Engineer: The surface this nanobody covers is a largely helical patch on a NifU N-terminal domain-containing protein from the Parcubacteria group.

Target: MDEEIYKENILDHNRNPHNREVLDEYDLRGGGTNPTCGDELELFVKLGEDGKVTHATFLGSGCAISQAGASMLTDKLKGLPGQGMTLAGLKLLAPGDIYSMLGIHISPGRVNCALLAYRALNDGLKNAKA

Starting binder: QVQLVETGGGLVQAGGSLRLSCVASGGTSSIEVIGWFRQAPGKERDFVAGIDLDKSKLYYQDSVKGRFTISRDNAKNTVYLQMNSLKPEDTAVYYCKAAPKITGNYYEDNAVWGRGTLVTVSS

The two are predicted to dock like this:
């Protein structure tokens, strides 16, 4: 693993975020706030009839890690067409999966930034009725 | 704290069957979802099947649908993975993972993994 490549990928996602848009139809909507700096993020997820993610989007502001994290997480949730995560899979995500996705060491002072999108996802899952 | 132990792995011929067990102990009333994952040599862990214990809903990766069945026995705090029509491609270490009910915003790793059980399917 070359950490510099992961750092550049994070910067690229921050500059050109994937899935940064409002989603008109969704099954899950959640928000997260970074208590250290007040950054905010909303996450939207649409599930298909087979229970797999078809669309995942986010809106918000924050540091490079939090924005890249949201961009990368929404890609992870959607996967390739027809290969989105199941609802059980969403509920089984843990902080370690987010750190692995980012591919760099996350110091304790950056955990709130790194997990902002994950926190938004959990907020949506807590309130989901699906 | 929750602990998970997998059993039932082993060597089996292609076309054969195995049943894996994931026995949960400690704080088990807080668990919402249990899932099975597998990791072939040199690959990342892949989701195989999951069960939402509250809603009694079952989930399967497409490659195992029709061949694998996830089930539970609440009296024994055990989740099973019945694997039929096994293929060499199913060879992997199989792990169970538990997720608690989501009640707040947490930055700690709340997921619990089992130690894994090896399944080898010979051609």

Numbering is sequential along each chain, with no antibody scheme. What meets what?

Analyst: The binder's V33, F37 and A99 gather around the target's L92, and its Y59 lies across T86, L87 and A88. Its CDR3 loop reaches toward the helix bearing N122. Every structure and outcome here is computed, not measured. Each trial modifies the template, the best design so far.

Engineer: The binder's I102, in CDR3, rests against the target's N122, L125 and K126. What would you expect from I to Q at position 102?

Analyst: Expect roughly unchanged binding. Q102 hydrogen-bonds to N122, which may offset the lost packing. The template stays.

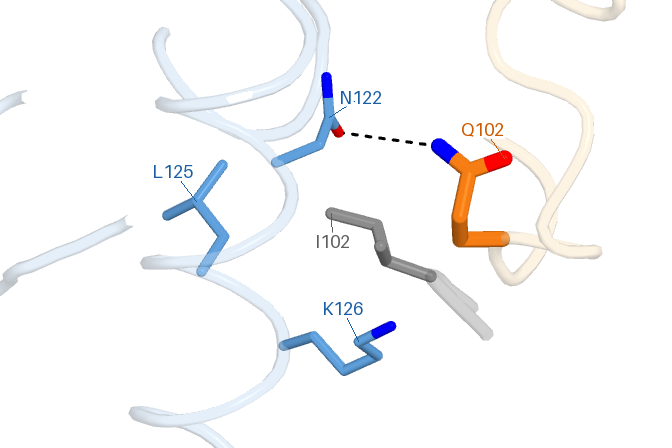
I to Q at position 102 beside target N122, L125 and K126, with the old side chain gray, the new orange and target residues blue. Throughout, dashed lines are the polar contacts of just the one model drawn; the text goes by what most predictions agree on, which may be fewer bonds.

Engineer: Take G to A at position 35, G to N at position 50 and N to T at position 110. G35 grazes the target's L92, G50 grazes A88, and N110 has no steady contact. Do these make a better binder?

Analyst: No, a far worse one is predicted, with no reliable pose. The glycine sites may lack room for side chains, but no replacement is isolated.

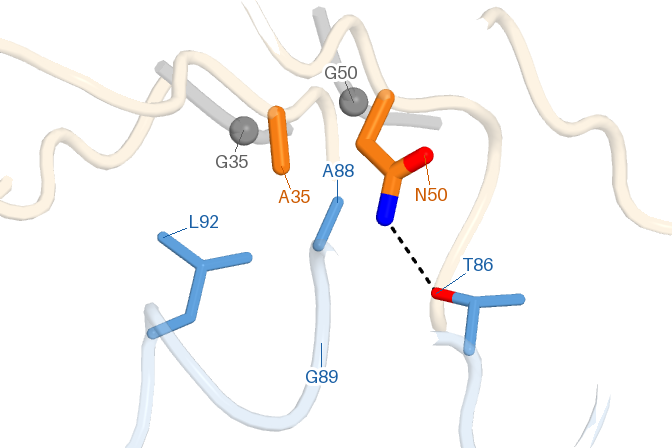
G to N at position 50 and G to A at position 35, near target A88 and L92.

Engineer: Consider G to S at position 50, I to V at position 102, E to T at position 108 and N to Y at position 110. G50, I102 and N110 sit as before; E108 brushes the target's P95. Would these be expected to raise or lower binding?

Analyst: They are predicted to lower it sharply. No dependable complex emerges. Positions 50 and 110 both change again, so either could be responsible.

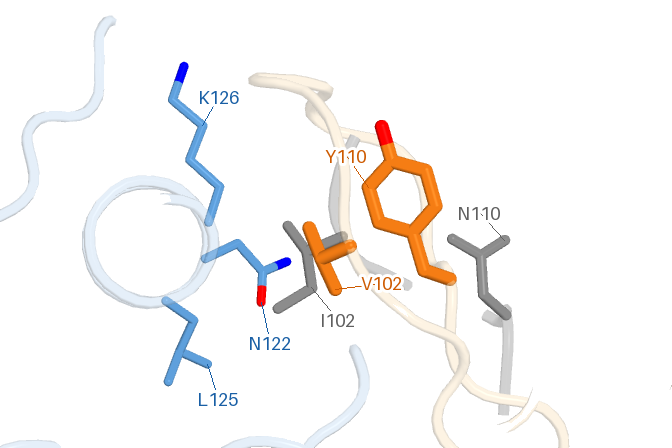
I to V at position 102 and N to Y at position 110, with target N122, L125 and K126.

Engineer: Y107, in CDR3, lies against the target's V111, N112 and R119. What happens with Y to N at position 107?

Analyst: Predicted binding increases, and this becomes the template. N107 only skims P95, and the binder's I102 leaves N122. Lost contacts don't explain a gain; perhaps the loop settles better without the ring.

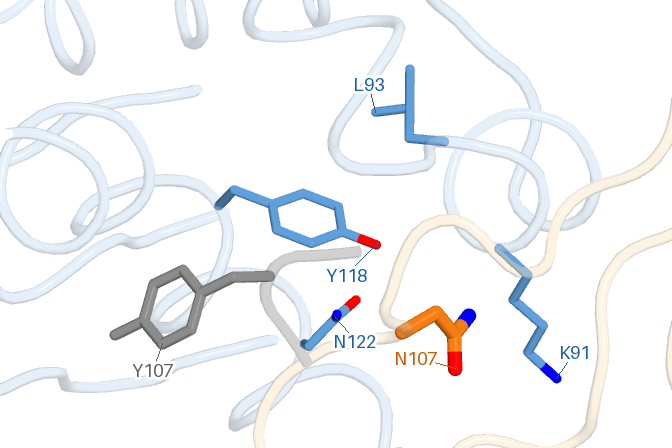
Y to N at position 107, the old binder overlaid on the new pose, with target Y118 and N122.

Engineer: Y106 now presses on the target's R119 and N122. D109 brushes A94, P95 and G96, and A111 brushes A94. What would you expect from Y to R at position 106, D to E at position 109 and A to M at position 111?

Analyst: Expect stronger binding, probably; all three carry forward. R106 hydrogen-bonds to Y118 and keeps touching N122. M111 covers L92, L93 and A94, E109 has no steady contact, and the binder's E108 settles on P95. Arginine's polar reach and methionine's flexible, nonpolar chain could both help.

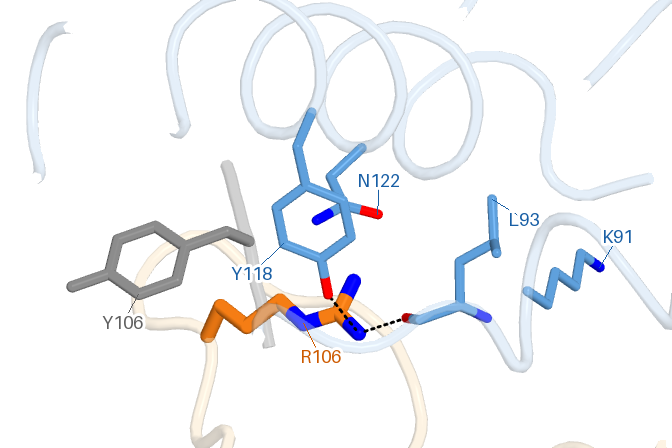
Y to R at position 106, the old binder overlaid on the new pose, with target Y118 and N122.

Engineer: Next come G to W at position 35, D to Y at position 52, Y to Q at position 59 and E to V at position 108. G35 grazes the target's L92, D52 salt-bridges K91, Y59 spans T86 to A88, and E108 meets P95. Is this a better binder?

Analyst: No, it is predicted to be much worse, and its placement is uncertain. Added bulk, the lost charge pair or the lost Y59 ring could each contribute.

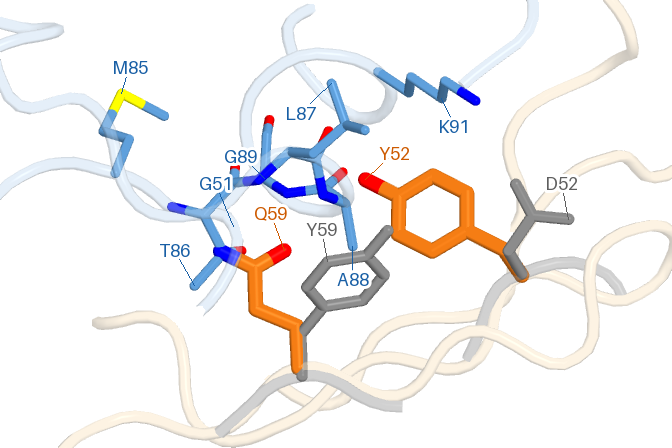
Y to Q at position 59 and D to Y at position 52, overlaid on the earlier pose, with target T86, A88 and K91.

Engineer: A98, in CDR3, just reaches the target's L92. Would A to Y at position 98 be expected to raise or lower binding?

Analyst: Lower it, according to the prediction. Y98 makes no better contact with L92, and the binder's E108 loses P95. The ring may disturb the loop's base.

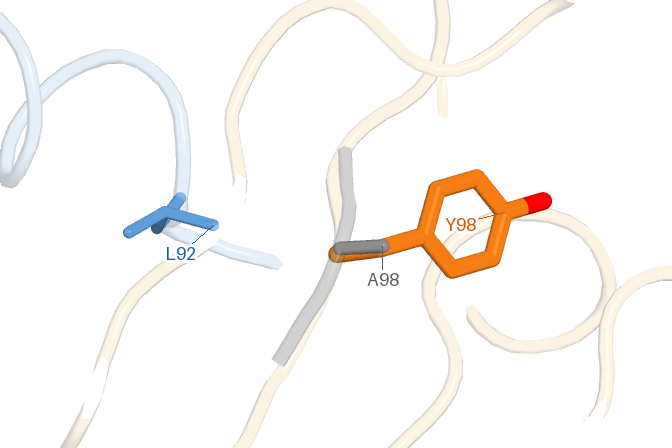
A to Y at position 98, near target L92.

Engineer: I102 rests on the target's L125 and K126, G104 skims K126, and R106 engages Y118 and N122. What happens with I to E at position 102, G to E at position 104 and R to S at position 106?

Analyst: Computed binding decreases. E102 keeps only faint contact, and E104 and S106 have nothing steady. The binder's E108 gains a salt bridge to R119, apparently too little to repay the lost packing and hydrogen bond.

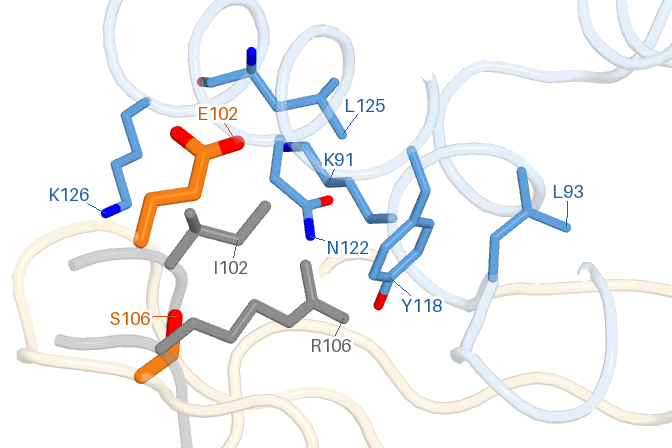
I to E at position 102 and R to S at position 106, with target Y118, N122, L125 and K126.

Engineer: What would you expect from S to G at position 56, P to W at position 100, G to A at position 104 and N to D at position 105? Only G104 touches the target, lightly at K126.

Analyst: Expect stronger binding, probably; all four enter the template. A104 sits against D123 and D105 brushes R119, while G56 and W100 make no steady contact. The binder's Y59 gains G51 and its I102 gains K91. Its E32 loses a salt bridge to K91, but its K55 also leaves that like charge. The loops may be seated better, though no single replacement can be credited.

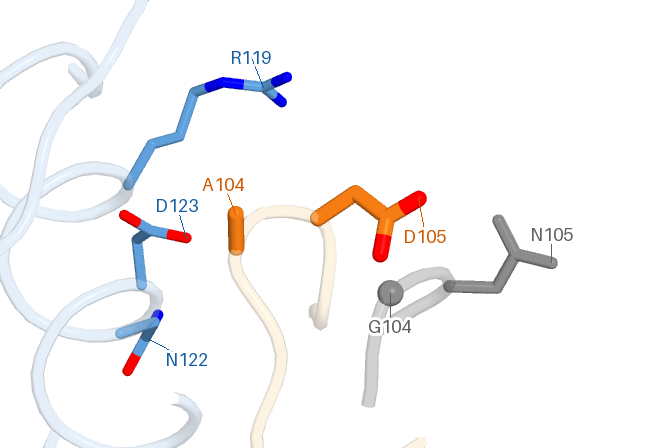
G to A at position 104 and N to D at position 105, the old binder overlaid on the new pose, with target R119 and D123.

Engineer: Take L to F at position 53, G to D at position 56, T to P at position 103 and A to G at position 104. L53 and G56 lack steady contacts; T103 leans on the target's K126, and A104 on D123. Does the binder improve?

Analyst: No, the prediction is far worse. F53 and D56 stay clear, P103 skims K126, and G104 forms a backbone hydrogen bond with it. The binder's E32 regains K91, but its I102 loses K91 and L125, and its R106 loses a hydrogen bond to L93's backbone. Proline beside glycine may reshape CDR3.

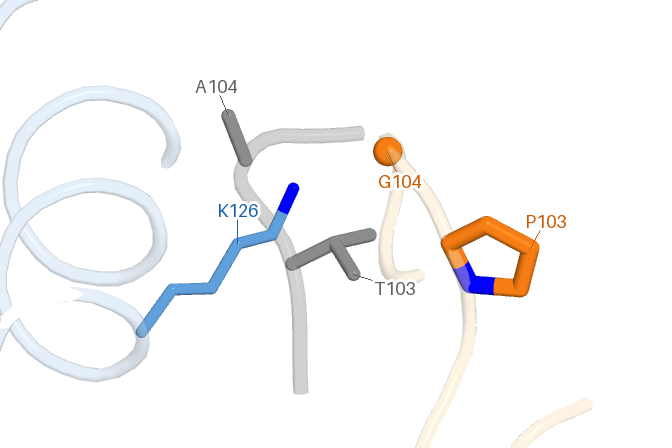
A to G at position 104 and T to P at position 103, the old binder overlaid on the new pose, with target K126.

Engineer: K97, in CDR3, lies against the target's L92 and hydrogen-bonds to its backbone. T103 meets K126, and D105 brushes R119. Would K to Y at position 97, T to F at position 103 and D to E at position 105 be expected to raise or lower binding?

Analyst: They are expected to lower it greatly, with no trustworthy pose. Tyrosine may fit poorly where slender lysine reaches the backbone, though the other replacements could matter.

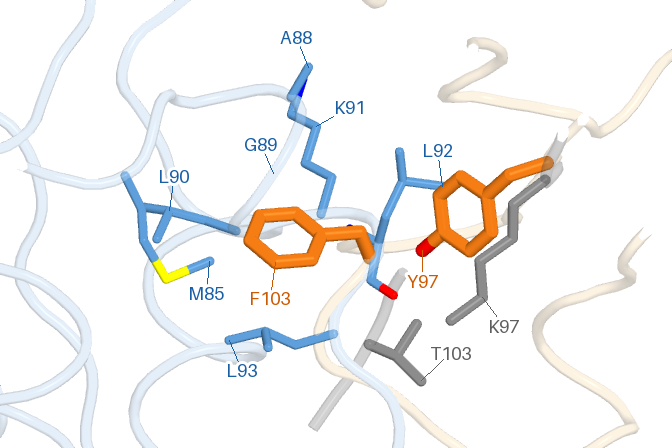
K to Y at position 97 and T to F at position 103, overlaid on the earlier pose, with target K91, L92 and L93.

Engineer: What happens with Y to V at position 59, K to V at position 97, A to V at position 99 and I to S at position 102? Y59 covers the target's G51 and T86 to A88, K97 holds L92, A99 grazes K91 and L92, and I102 meets K91 and L125.

Analyst: Predicted binding drops steeply, and the pose is unresolved. Three contacting side chains shrink while a fourth grows, so the cause could be shared.

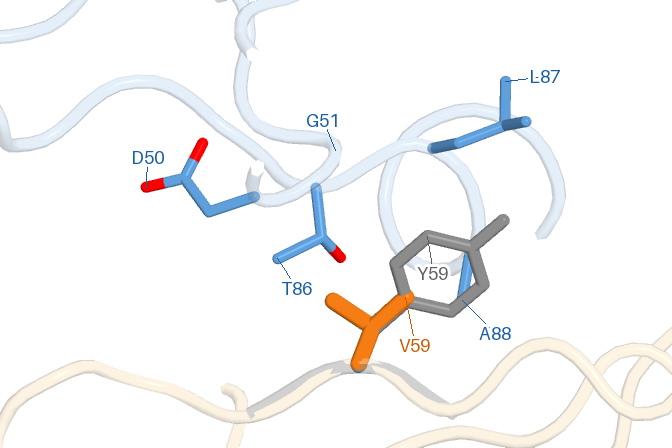
Y to V at position 59, overlaid on the earlier pose, with target G51, T86, L87 and A88.

Engineer: V33, in CDR1, contacts the target's A88, K91 and L92. K97 holds L92, T103 meets K126, and R106 now hydrogen-bonds to N122 and the backbone of K91 and L93. What would you expect from V to L at position 33, K to R at position 97, T to N at position 103 and R to Y at position 106?

Analyst: Expect much weaker binding. R97 keeps the backbone bond and salt-bridges the target's D97. However, L33 loses A88, N103 has no steady contact, Y106 touches only lightly, and the binder's D52 loses K91. Tyrosine cannot reproduce arginine's several hydrogen bonds, plausibly part of the cost.

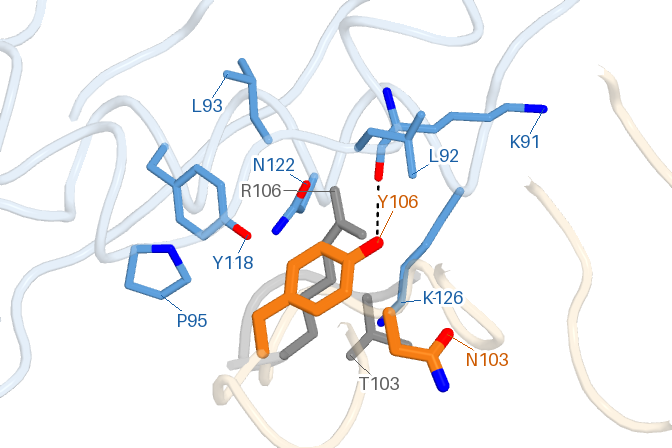
R to Y at position 106 and T to N at position 103, with target K91, L93, N122 and K126.

Engineer: G50 grazes the target's A88, I102 meets K91 and L125, and T103 meets K126. Do G to R at position 50, I to V at position 102 and T to S at position 103 make a better binder?

Analyst: No, a far worse one by prediction, without a credible pose. Arginine may crowd A88, while the two shorter side chains may lose packing.

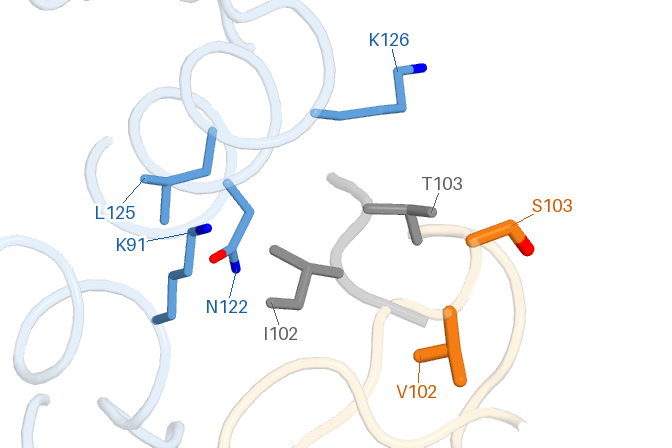
I to V at position 102 and T to S at position 103, overlaid on the earlier pose, with target K91, L125 and K126.

Engineer: Would G to L at position 50 alone, in CDR2 beside the target's A88, be expected to raise or lower binding?

Analyst: It is predicted to lower it markedly; no reliable pose remains. This isolates position 50. Variants with N, S and R there also fare badly, suggesting little room for any side chain.

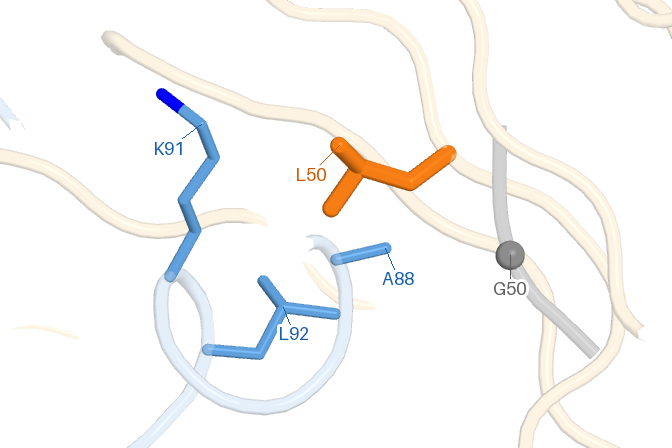
G to L at position 50, near target A88, K91 and L92.

Engineer: K97 holds the target's L92, I102 meets K91 and L125, and A104 meets D123. What happens with K to D at position 97, I to R at position 102 and A to R at position 104?

Analyst: Modelled binding falls sharply and the pose shifts. R102 hydrogen-bonds to N122 and K91's backbone, but the binder's R106 loses its backbone bonds. The new D97 only skims L92, and R104 only skims K126. Salt bridges gained elsewhere apparently don't compensate. Aspartate cannot donate lysine's hydrogen bond, which may loosen the grip.

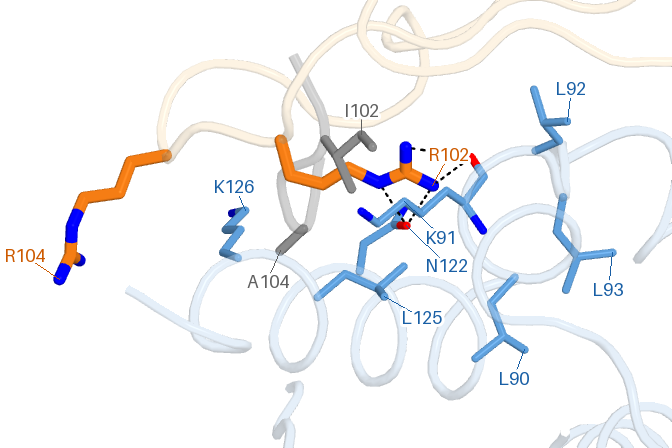
I to R at position 102 and A to R at position 104, with target K91, N122, L125 and K126.

Engineer: A99, in CDR3, lightly touches the target's K91 and L92. What would you expect from A to L at position 99?

Analyst: Expect far weaker binding, with no dependable placement. Space is probably tight there, which also fits the earlier valine variant.

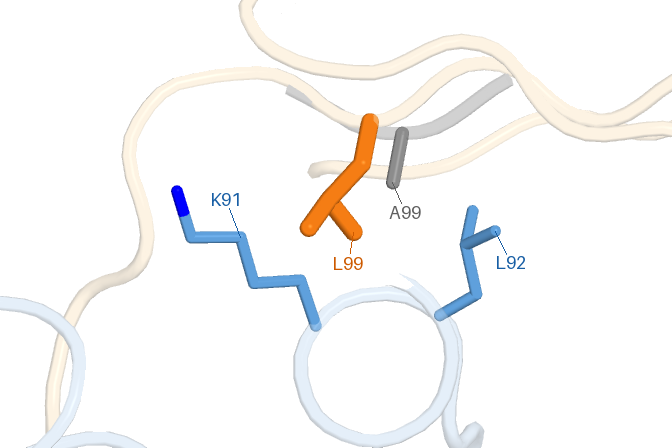
A to L at position 99, near target K91 and L92.

Engineer: Take K to F at position 97, A to K at position 104, R to L at position 106 and E to F at position 108. K97 holds the target's L92, A104 meets D123, R106 bonds to K91, L93 and N122, and E108 touches P95 and bonds to G96's backbone. Is this a better binder?

Analyst: No, it is predicted to be much worse, with no convincing pose. Three hydrogen-bonding side chains turn nonpolar, which probably leaves their partners unsatisfied.

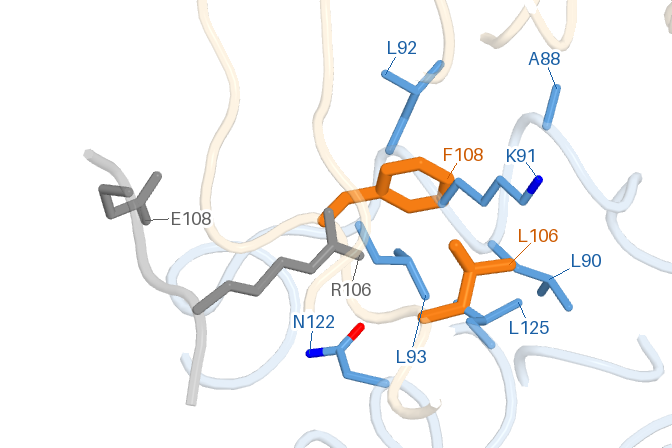
R to L at position 106 and E to F at position 108, overlaid on the earlier pose, with target K91, L93 and N122.

Engineer: Which design is best overall?

Analyst: The template from the ninth trial, carrying G56, W100, A104, D105, R106, N107, E109 and M111. It is predicted to bind far better than the start, with a confidently modelled interface.

Final binder: QVQLVETGGGLVQAGGSLRLSCVASGGTSSIEVIGWFRQAPGKERDFVAGIDLDKGKLYYQDSVKGRFTISRDNAKNTVYLQMNSLKPEDTAVYYCKAAWKITADRNEENMVWGRGTLVTVSS

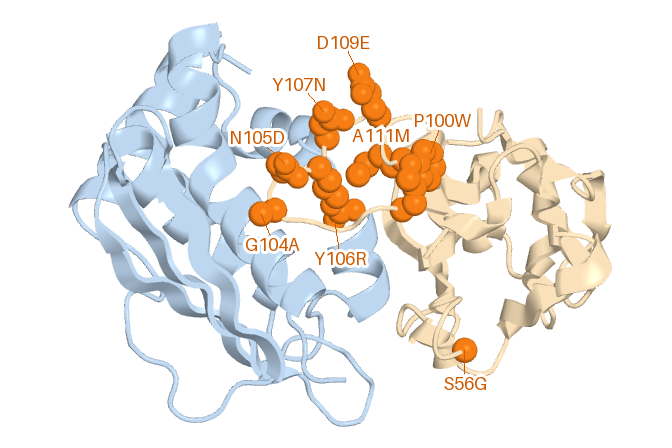
The final complex, target pale blue and binder pale orange, with side chains that differ from the start as orange spheres.

Engineer: What does this target want from a binder?

Analyst: The predictions favor nonpolar cover over its T86 to A94 stretch, from the binder's V33, F37, F47, Y59 and M111. They also favor long polar side chains that reach its backbone: K97 to L92, R106 to K91 and L93, and E108 to G96. The binder's D52 and D62 pair with the target's K91 and K52, while its I102, T103 and A104 rest on L125, K126 and D123. Position 102 tolerates glutamine in the starting design, and asparagine beats tyrosine at 107.

The predictions favor keeping binder position 50 glycine and positions 98 and 99 small. Every variant that replaces K97 or R106 is predicted to fare worse, though always alongside other replacements. Above all, avoid adding bulk where small residues face the target's A88, K91 and L92.